# Substitutions in a nanobody designed against a DUF2200 protein

The target was a bacterial DUF2200 domain-containing protein.

Target sequence: MENVIRWHTVYSQKELEEILEKPISYKEFFEKAPQLNKHRILIKGTICGVRVEEVKDPLMREIRYLDKLIDKLARGKPMDKILRN

Starting nanobody, numbered sequentially along the chain: QVQLVETGGGLVQPGGSLRLSCAASGFTFSVPSMGWARQVPGKGLEWVSYINYRGRALYQSSVKGRFTISRDNAKSTVYLQMNSLKPEDTAVYYCARSMSPLLPFNFLPLFLYWGQGTQVTVSS

Modelled complex:
């Protein structure tokens, strides 16, 4: 779990553990991220009937990128099939 | 395929207790966050409780202090312990799965997979 989140947002493990202890909006979560991984735009595919790469709203698109990474993890895919370079 | 199956509903008197269980399959249970929502007769769907993948729990104000959500990753099961039940708790209760790792302020849009529901009726 934390490996895919940290790949996406570049939070340190400690930073991520602290931020996940309290309620937070997605807007604030992504705004406080040290960096958004440039390769996240290579994430493609469907989540909840919508193709991630076709989402126009920037915040919703970041949410769907993360949703897709976590969905692949929940399906049991290895990290080299989840992350993009 | 993702399956969520709720059990433990029934008829109970005001002030009584019930424990709901949600058996999950078709995914790595320890990865996603889980929650409970309810459909109150004549009203819309409302969230009840949420537990993230790290075990941090949140509750709607109307149930806080009376309900306890928990998860058992070894059994792939989510529980809702409901104490001090009131007639207004009468609803169909649904187990749900979220993709979000966060503790959100509003959970309903985050629930993407749902169970079939179990009826809870609180009546004299």
């Amino acid at each position: 779990m934390e490996n895919v989140i940290r790949w996406h947002t570049v939070y340190s493990q400690k930073e991520l553990e602290e931020i996940l202890e309290k309620p937070i909006s997605y807007k604030e979560f992504f705004e406080k991220a040290p960096q958004l991984n440039k390769h996240r735009i290579l994430i493609k595919g469907t989540i909840c009937g919508v193709r991630v790469e076709e989402v126009k709203d920037p915040l919703m698109r970041e949410i769907r990128y993360l949703d897709k990474l976590i969905d692949k993890l929940a399906r049991g895919k290895p990290m080299d099939k989840i992350l993009r370079n | 395929q993702v399956q969520l199956v709720e059990t433990g509903g029934g008829l109970v008197q005001p002030g009584g207790s019930l424990r709901l269980s949600c058996a999950a399959s078709g995914f790595t249970f320890s990865v996603p966050s889980m929650g409970w929502a309810r459909q109150v007769p004549g009203k819309g769907l409302e969230w009840v409780s949420y537990i993230n993948y790290r075990g941090r729990a949140l509750y709607q104000s109307s149930v806080k202090g009376r309900f306890t959500i928990s998860r058992d990753n070894a059994k792939s099961t989510v529980y809702l312990q409901m104490n001090s039940l009131k007639p207004e708790d009468t609803a169909v209760y649904y187990c749900a799965r979220s993709m979000s790792p966060l503790l959100p302020f509003n959970f309903l849009p985050l629930f993407l997979y749902w169970g079939q529901g179990t009826q809870v009726t609180v009546s004299s």

All structures and binding changes were computed by a predictive model, and none was measured.

## 1. P101G

The first mutation, P101G, removed a CDR3 proline that rested against the target's Ile5, Leu66 and Ile70. Predicted affinity was far lower, and the starting nanobody remained the working design. The complex could not be modelled reliably, but glycine probably sacrificed both hydrophobic packing and loop rigidity.

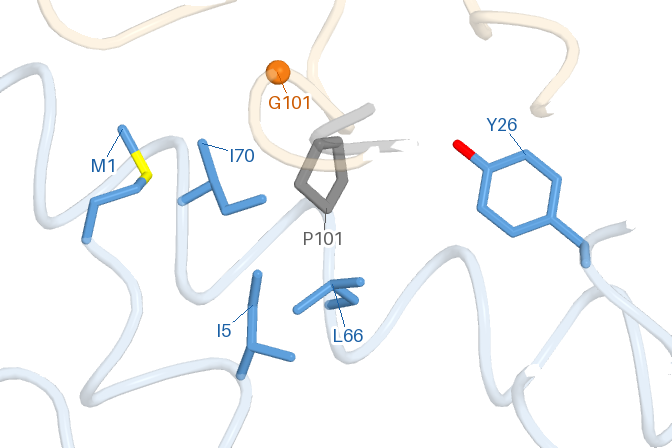
P101G beside target Ile5, Leu66 and Ile70, with the old side chain gray, the new residue orange and the target's residues blue. In every panel, a dashed line is a polar contact in that particular model; the discussion ignores those that don't recur across predictions.

## 2. L112D

L112D placed an aspartate in CDR3 where leucine had touched target Cys48. The variant ranked far higher and became the working design. Asp112 had no stable partner, but the binder's Arg54 now reached target Glu17, and its Met99 reached target Ile70. Releasing the leucine contact may have let the nanobody settle better elsewhere.

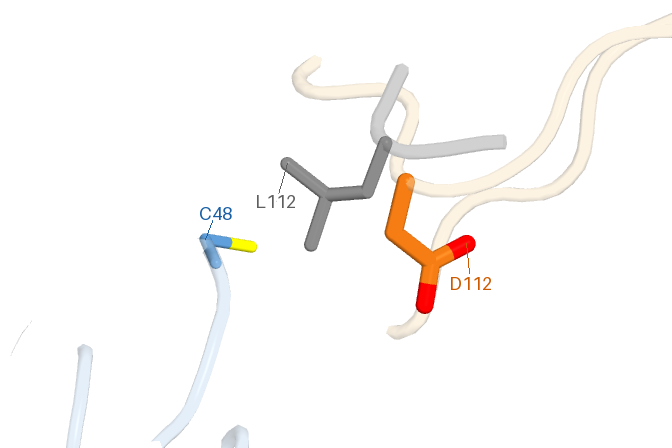
L112D beside target Cys48.

## 3. V31W and N52L

V31W enlarged a CDR1 valine lying against target Leu73 and Ala74, while N52L replaced a CDR2 asparagine that grazed target Leu20. Together they were predicted to impair binding severely and were dropped. No dependable binding arrangement emerged. Tryptophan may have crowded the target helix, although neither mutation was tested alone.

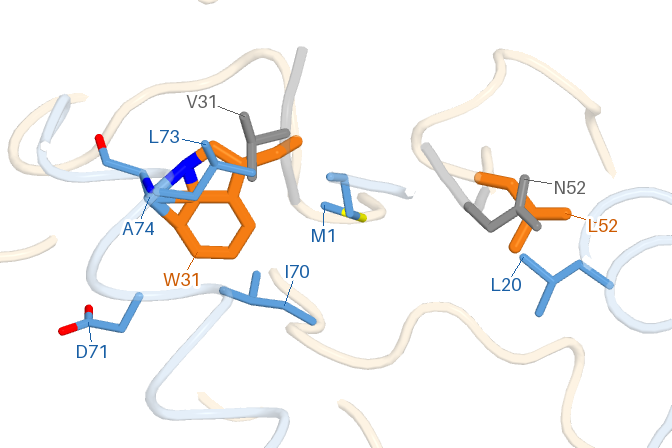
V31W and N52L with target Leu20, Leu73 and Ala74.

## 4. V31I

V31I added one carbon to the same valine, next to target Leu73 and Ala74. Predicted affinity was essentially unchanged, so valine stayed. Isoleucine kept both contacts and also reached target Met1, suggesting room for a little more bulk but no reward for it.

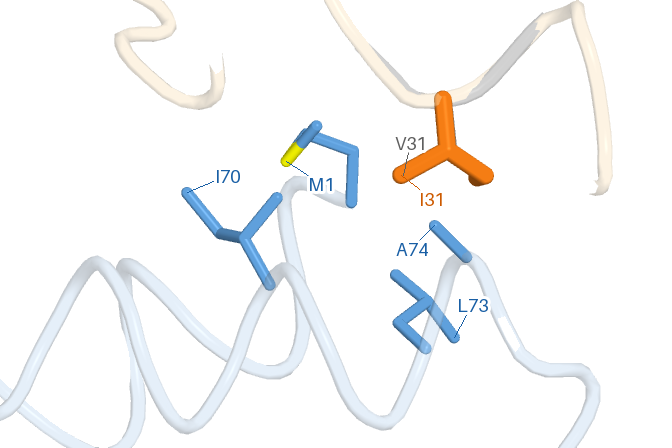
V31I near target Met1, Leu73 and Ala74.

## 5. D112W

D112W substituted tryptophan for the binder's Asp112, which had no lasting contact with the target. This variant ranked lower, and aspartate was retained. Trp112 lay against target Ile47, Cys48 and Arg64, and binder Leu110 gained contact with target Tyr26. Since both leucine and tryptophan trailed aspartate, hydrophobic packing from this position may hold the loop in a less favorable arrangement.

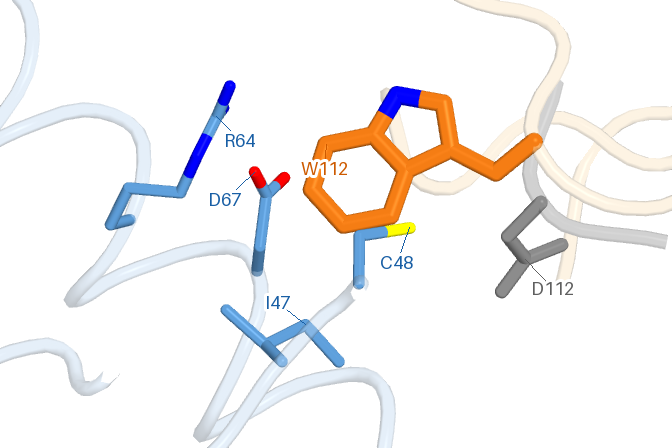
D112W with target Ile47, Cys48 and Arg64.

## 6. S100D

In CDR3, S100D replaced a serine hydrogen-bonded to target Tyr26. Predicted affinity fell, and serine was kept. Aspartate preserved the bond and packed against the tyrosine, as did binder Phe107, while binder Arg54 lost target Glu17. The cost of partly burying a charge may have outweighed the added packing.

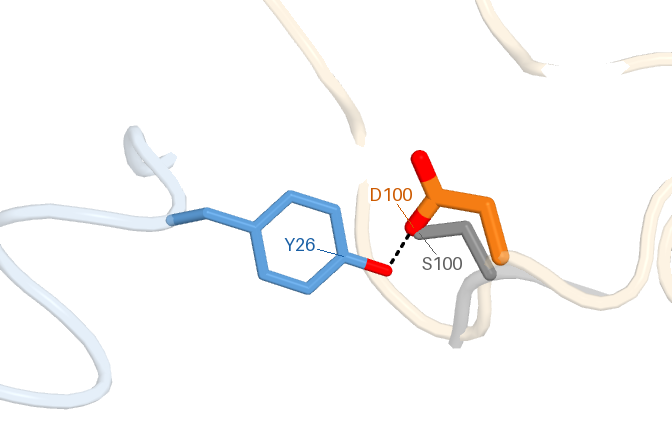
S100D beside target Tyr26.

## 7. M99L

M99L exchanged the CDR3 methionine lying along Asp67, Ile70 and Asp71 of a target helix. It was predicted to improve binding greatly and joined the working design. Leucine touched the same residues, and binder Phe107 gained contact with target Tyr26. The shorter, branched side chain plausibly fitted this surface with less flexibility to lose.

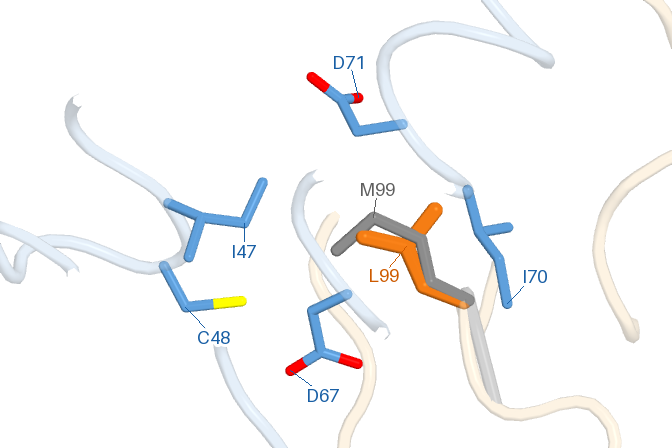
M99L against target Asp67, Ile70 and Asp71.

## 8. P32L

P32L altered a CDR1 proline that made no consistent target contact. The ranking hardly moved, and proline remained. Leu32 reached target Ala74, but binder Phe107 lost target Tyr26, so the two changes may have offset each other.

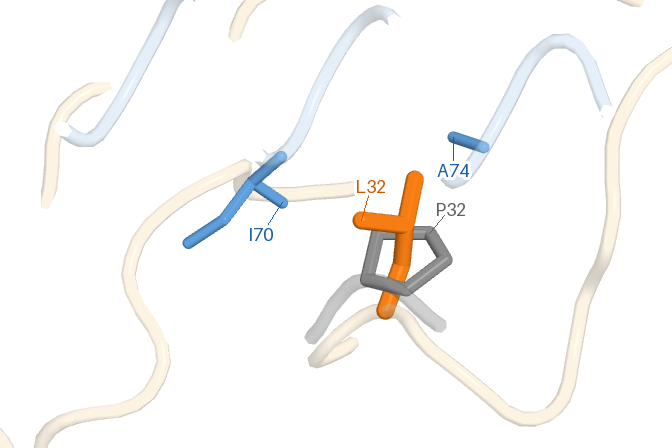
P32L near target Ile70 and Ala74.

## 9. F107P and L110Y

Two CDR3 mutations came together: F107P removed the phenylalanine touching target Tyr26, and L110Y replaced a leucine touching target Cys48. Predicted affinity was higher, and both were carried forward.

Pro107 made no persistent contact, while Tyr110 took over the packing against target Tyr26, joined by binder Ser100. The binder's Phe105 gained target Ser25, its Leu103 shifted from target Pro23 to Glu21, and its Asp112 no longer lay near the like-charged target Asp71. Better aromatic packing or reduced repulsion could explain the gain, which cannot be assigned to either mutation alone.

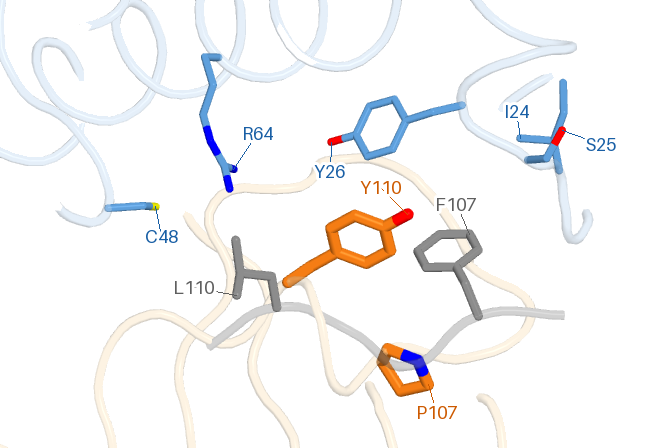
F107P and L110Y with target Tyr26 and Cys48.

## 10. T28V

T28V removed the hydroxyl from a CDR1 threonine that packed against target Ala74 and bonded to its backbone through both side chain and main chain. Predicted binding was about the same, and threonine stayed. Valine retained the packing and the main-chain hydrogen bond, so the hydroxyl appeared dispensable.

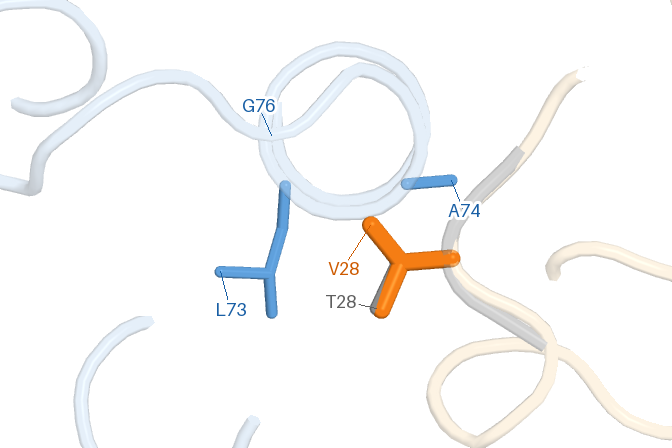
T28V beside target Leu73, Ala74 and Gly76.

## 11. L103G

L103G stripped the side chain from CDR3 Leu103, which lay against target Glu21 and Lys22 and shared a backbone hydrogen bond with target Ile24. The variant ranked far lower and was discarded. Glycine held none of these contacts, and the binder's Phe27, Val31 and Arg54 also lost packing. A more flexible loop probably disturbed the seating of the whole nanobody.

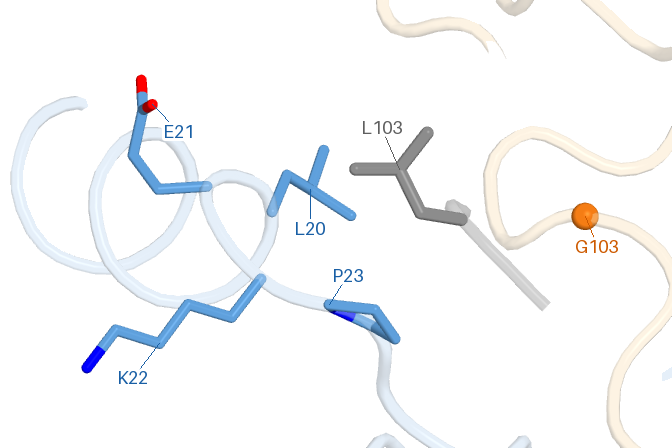
L103G near target Glu21, Lys22 and Pro23.

## 12. L103F

L103F put an aromatic ring in place of that leucine, beside target Glu21 and Lys22. It was predicted to impair binding and was not adopted. Phenylalanine kept the bond to target Ile24 but traded Glu21 for Pro23, while the binder's Phe27, Val31 and Phe105 lost contacts. The rigid ring may have been too bulky to sit closely.

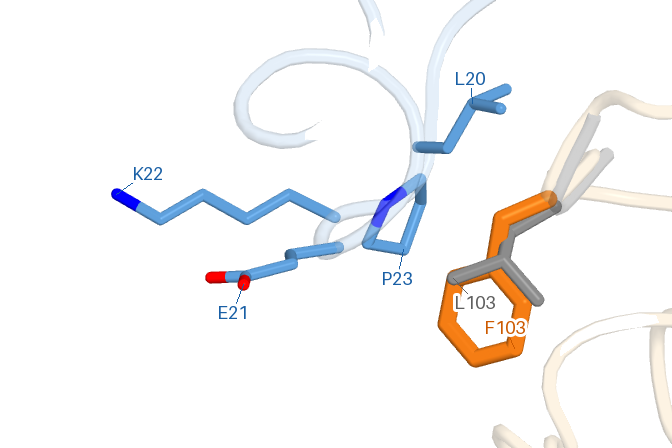
L103F with target Glu21, Lys22 and Pro23.

## 13. L103P

L103P introduced proline where the leucine's backbone paired with target Ile24. Predicted affinity dropped sharply, so leucine stayed. The hydrogen bond survived, and proline touched target Leu20, Lys22, Pro23 and Ile24. However, the binder's Tyr53 and Arg54 lost target Leu20, and its Phe27 lost target Ala74. The constrained backbone may have bought local contact at the expense of the other loops.

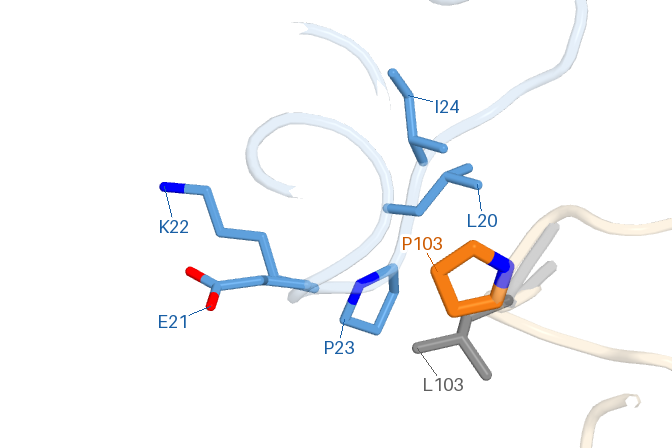
L103P against target Leu20 through Ile24.

## 14. L58V

L58V shortened a CDR2 leucine that only brushed target Pro23. The variant ranked level with the working design and was not kept. Valine's contact was just as marginal, suggesting a peripheral position, although binder Phe105 lost target Ser25.

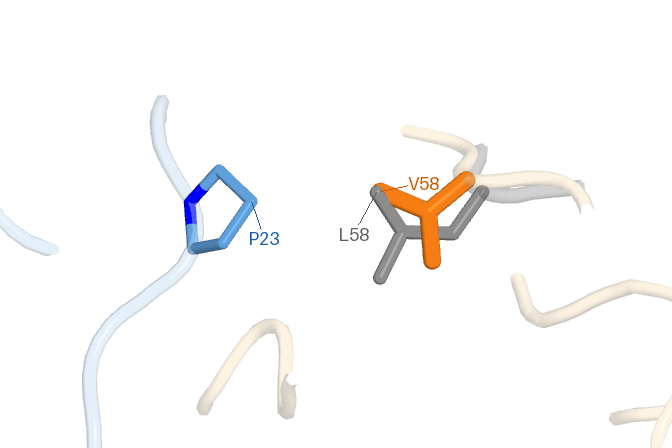
L58V beside target Pro23.

## 15. R56P

R56P replaced a CDR2 arginine that engaged target Glu21 through packing, a salt bridge and a hydrogen bond to its backbone. Predicted affinity changed little, and arginine remained. Proline preserved only the packing. The polar interactions may have contributed little because water competed for them.

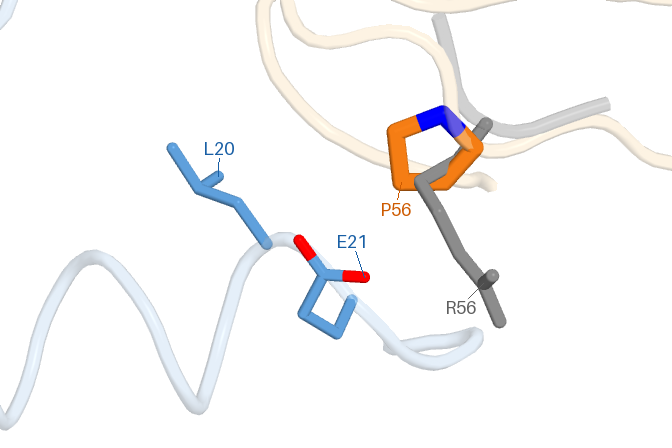
R56P near target Leu20 and Glu21.

## 16. L103Q

L103Q swapped the leucine against target Glu21 and Lys22 for a polar residue of similar size. The predicted effect was neutral, leaving the working design unchanged. Glutamine kept the bond to target Ile24, packed against Lys22 and Pro23, and hydrogen-bonded to the backbones of Leu20 and Glu21. These bonds may have compensated for packing lost by the binder's Val31 and Arg56. Set beside glycine, phenylalanine and proline, this suggested that size and backbone geometry mattered more here than hydrophobicity.

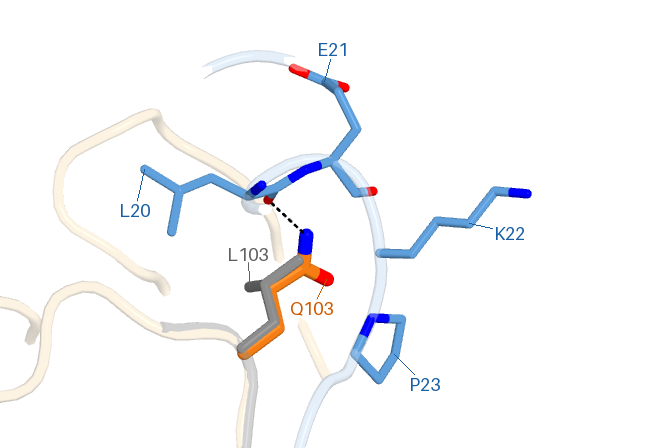
L103Q with target Leu20 through Pro23.

## 17. L99M and L103K

L99M restored methionine where leucine touched target Ile47, Asp67, Ile70 and Asp71, and L103K replaced the leucine beside target Glu21 and Lys22. The pair ranked far lower and was rejected. Met99 reached only Ile70 and Asp71, and binder Arg97 lost its salt bridge to target Asp71. Lys103 bonded to the backbones of target Glu21 and Ile24 and touched Lys22 and Pro23. Trial 7 made methionine a likely contributor, but lysine's share remained unknown.

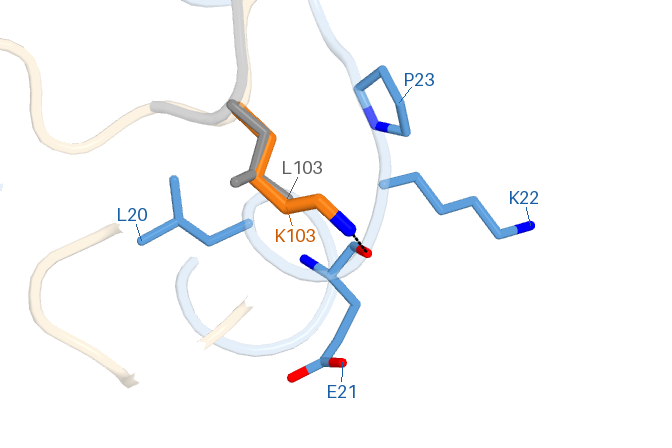
L103K near target Glu21, Lys22 and Pro23.

## 18. L102F

L102F enlarged a CDR3 leucine nestled among target Ile24, Tyr26 and Phe29. Predicted affinity was lower, and leucine was retained. Phenylalanine met the same partners, but binder Val31 lost target Met1 and binder Leu103 lost target Glu21. The ring probably overfilled this hydrophobic site.

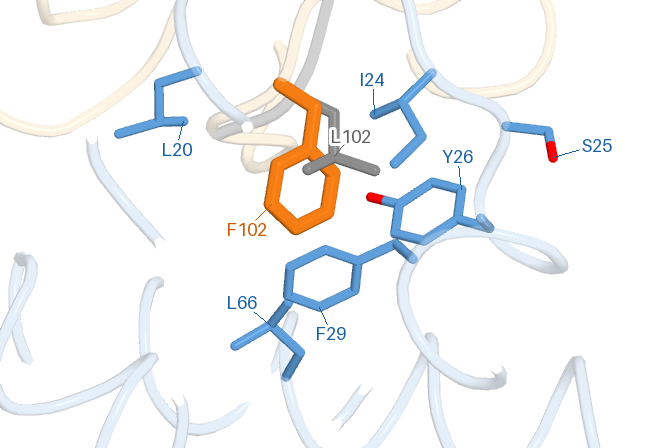
L102F among target Ile24, Tyr26 and Phe29.

## 19. L99R and L103Y

L99R put a charge where leucine met target Ile47, Asp67, Ile70 and Asp71, while L103Y replaced the leucine against target Glu21 and Lys22. The combination was predicted to impair binding greatly and was set aside. Arg99 formed a salt bridge with target Asp67 and touched Cys48, but lost the other packing and approached the positively charged target Arg64. Tyr103 made the same contacts as phenylalanine had. Repulsion, lost packing and aromatic bulk could all have contributed.

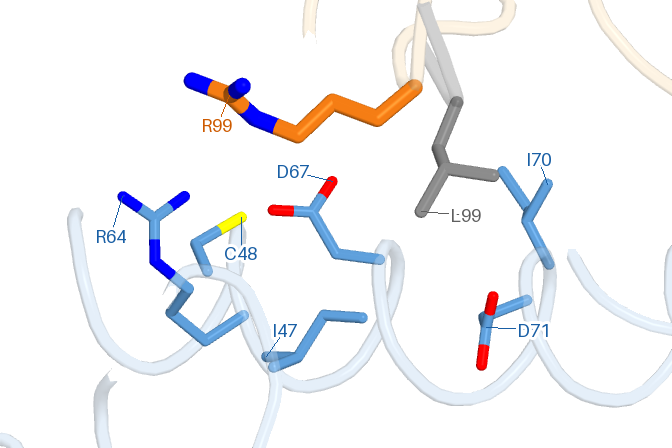
L99R with target Cys48, Arg64, Asp67 and Ile70.

## The final design and the target's preferences

The best design was that of trial 9, which carried M99L, F107P, L110Y and L112D and ranked far higher than the starting nanobody.

Final sequence: QVQLVETGGGLVQPGGSLRLSCAASGFTFSVPSMGWARQVPGKGLEWVSYINYRGRALYQSSVKGRFTISRDNAKSTVYLQMNSLKPEDTAVYYCARSLSPLLPFNPLPYFDYWGQGTQVTVSS

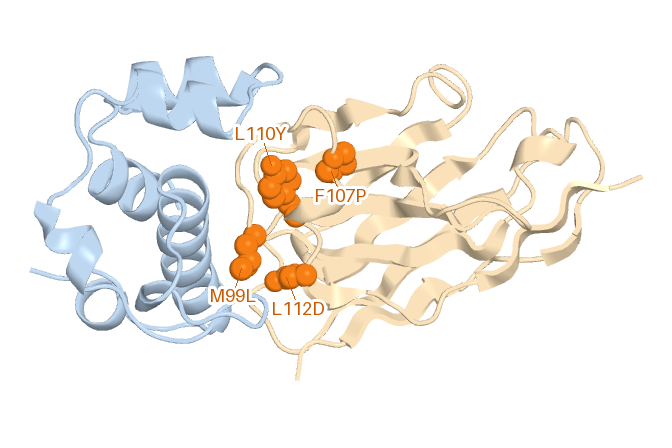
The final complex, with the target pale blue, the binder pale orange and side chains that differ from the start as orange spheres.

The predictions favored an interface carried by compact CDR3 side chains: Leu99 along the target helix bearing Ile70, Pro101 against target Ile5, Leu66 and Ile70, and Leu102 among target Ile24, Tyr26 and Phe29. Binder position 103 called for a medium-sized residue, leucine or glutamine, with its backbone bonded to target Ile24. Target Tyr26 was best served by the binder's small, neutral Ser100 and by Tyr110 introduced together with Pro107. At binder position 112, aspartate without a stable contact outranked hydrophobic residues that touched the target. CDR1 and CDR2 supplied flanking contacts and tolerated the single mutations tried at positions 28, 31, 32, 56 and 58.

The predictions disfavored glycine at binder positions 101 and 103, proline at 103, phenylalanine at 102 or 103, aspartate at 100 and methionine at 99. Additional contacts at a mutated residue were a poor guide to predicted affinity, which appeared to depend more on how well the whole nanobody remained seated.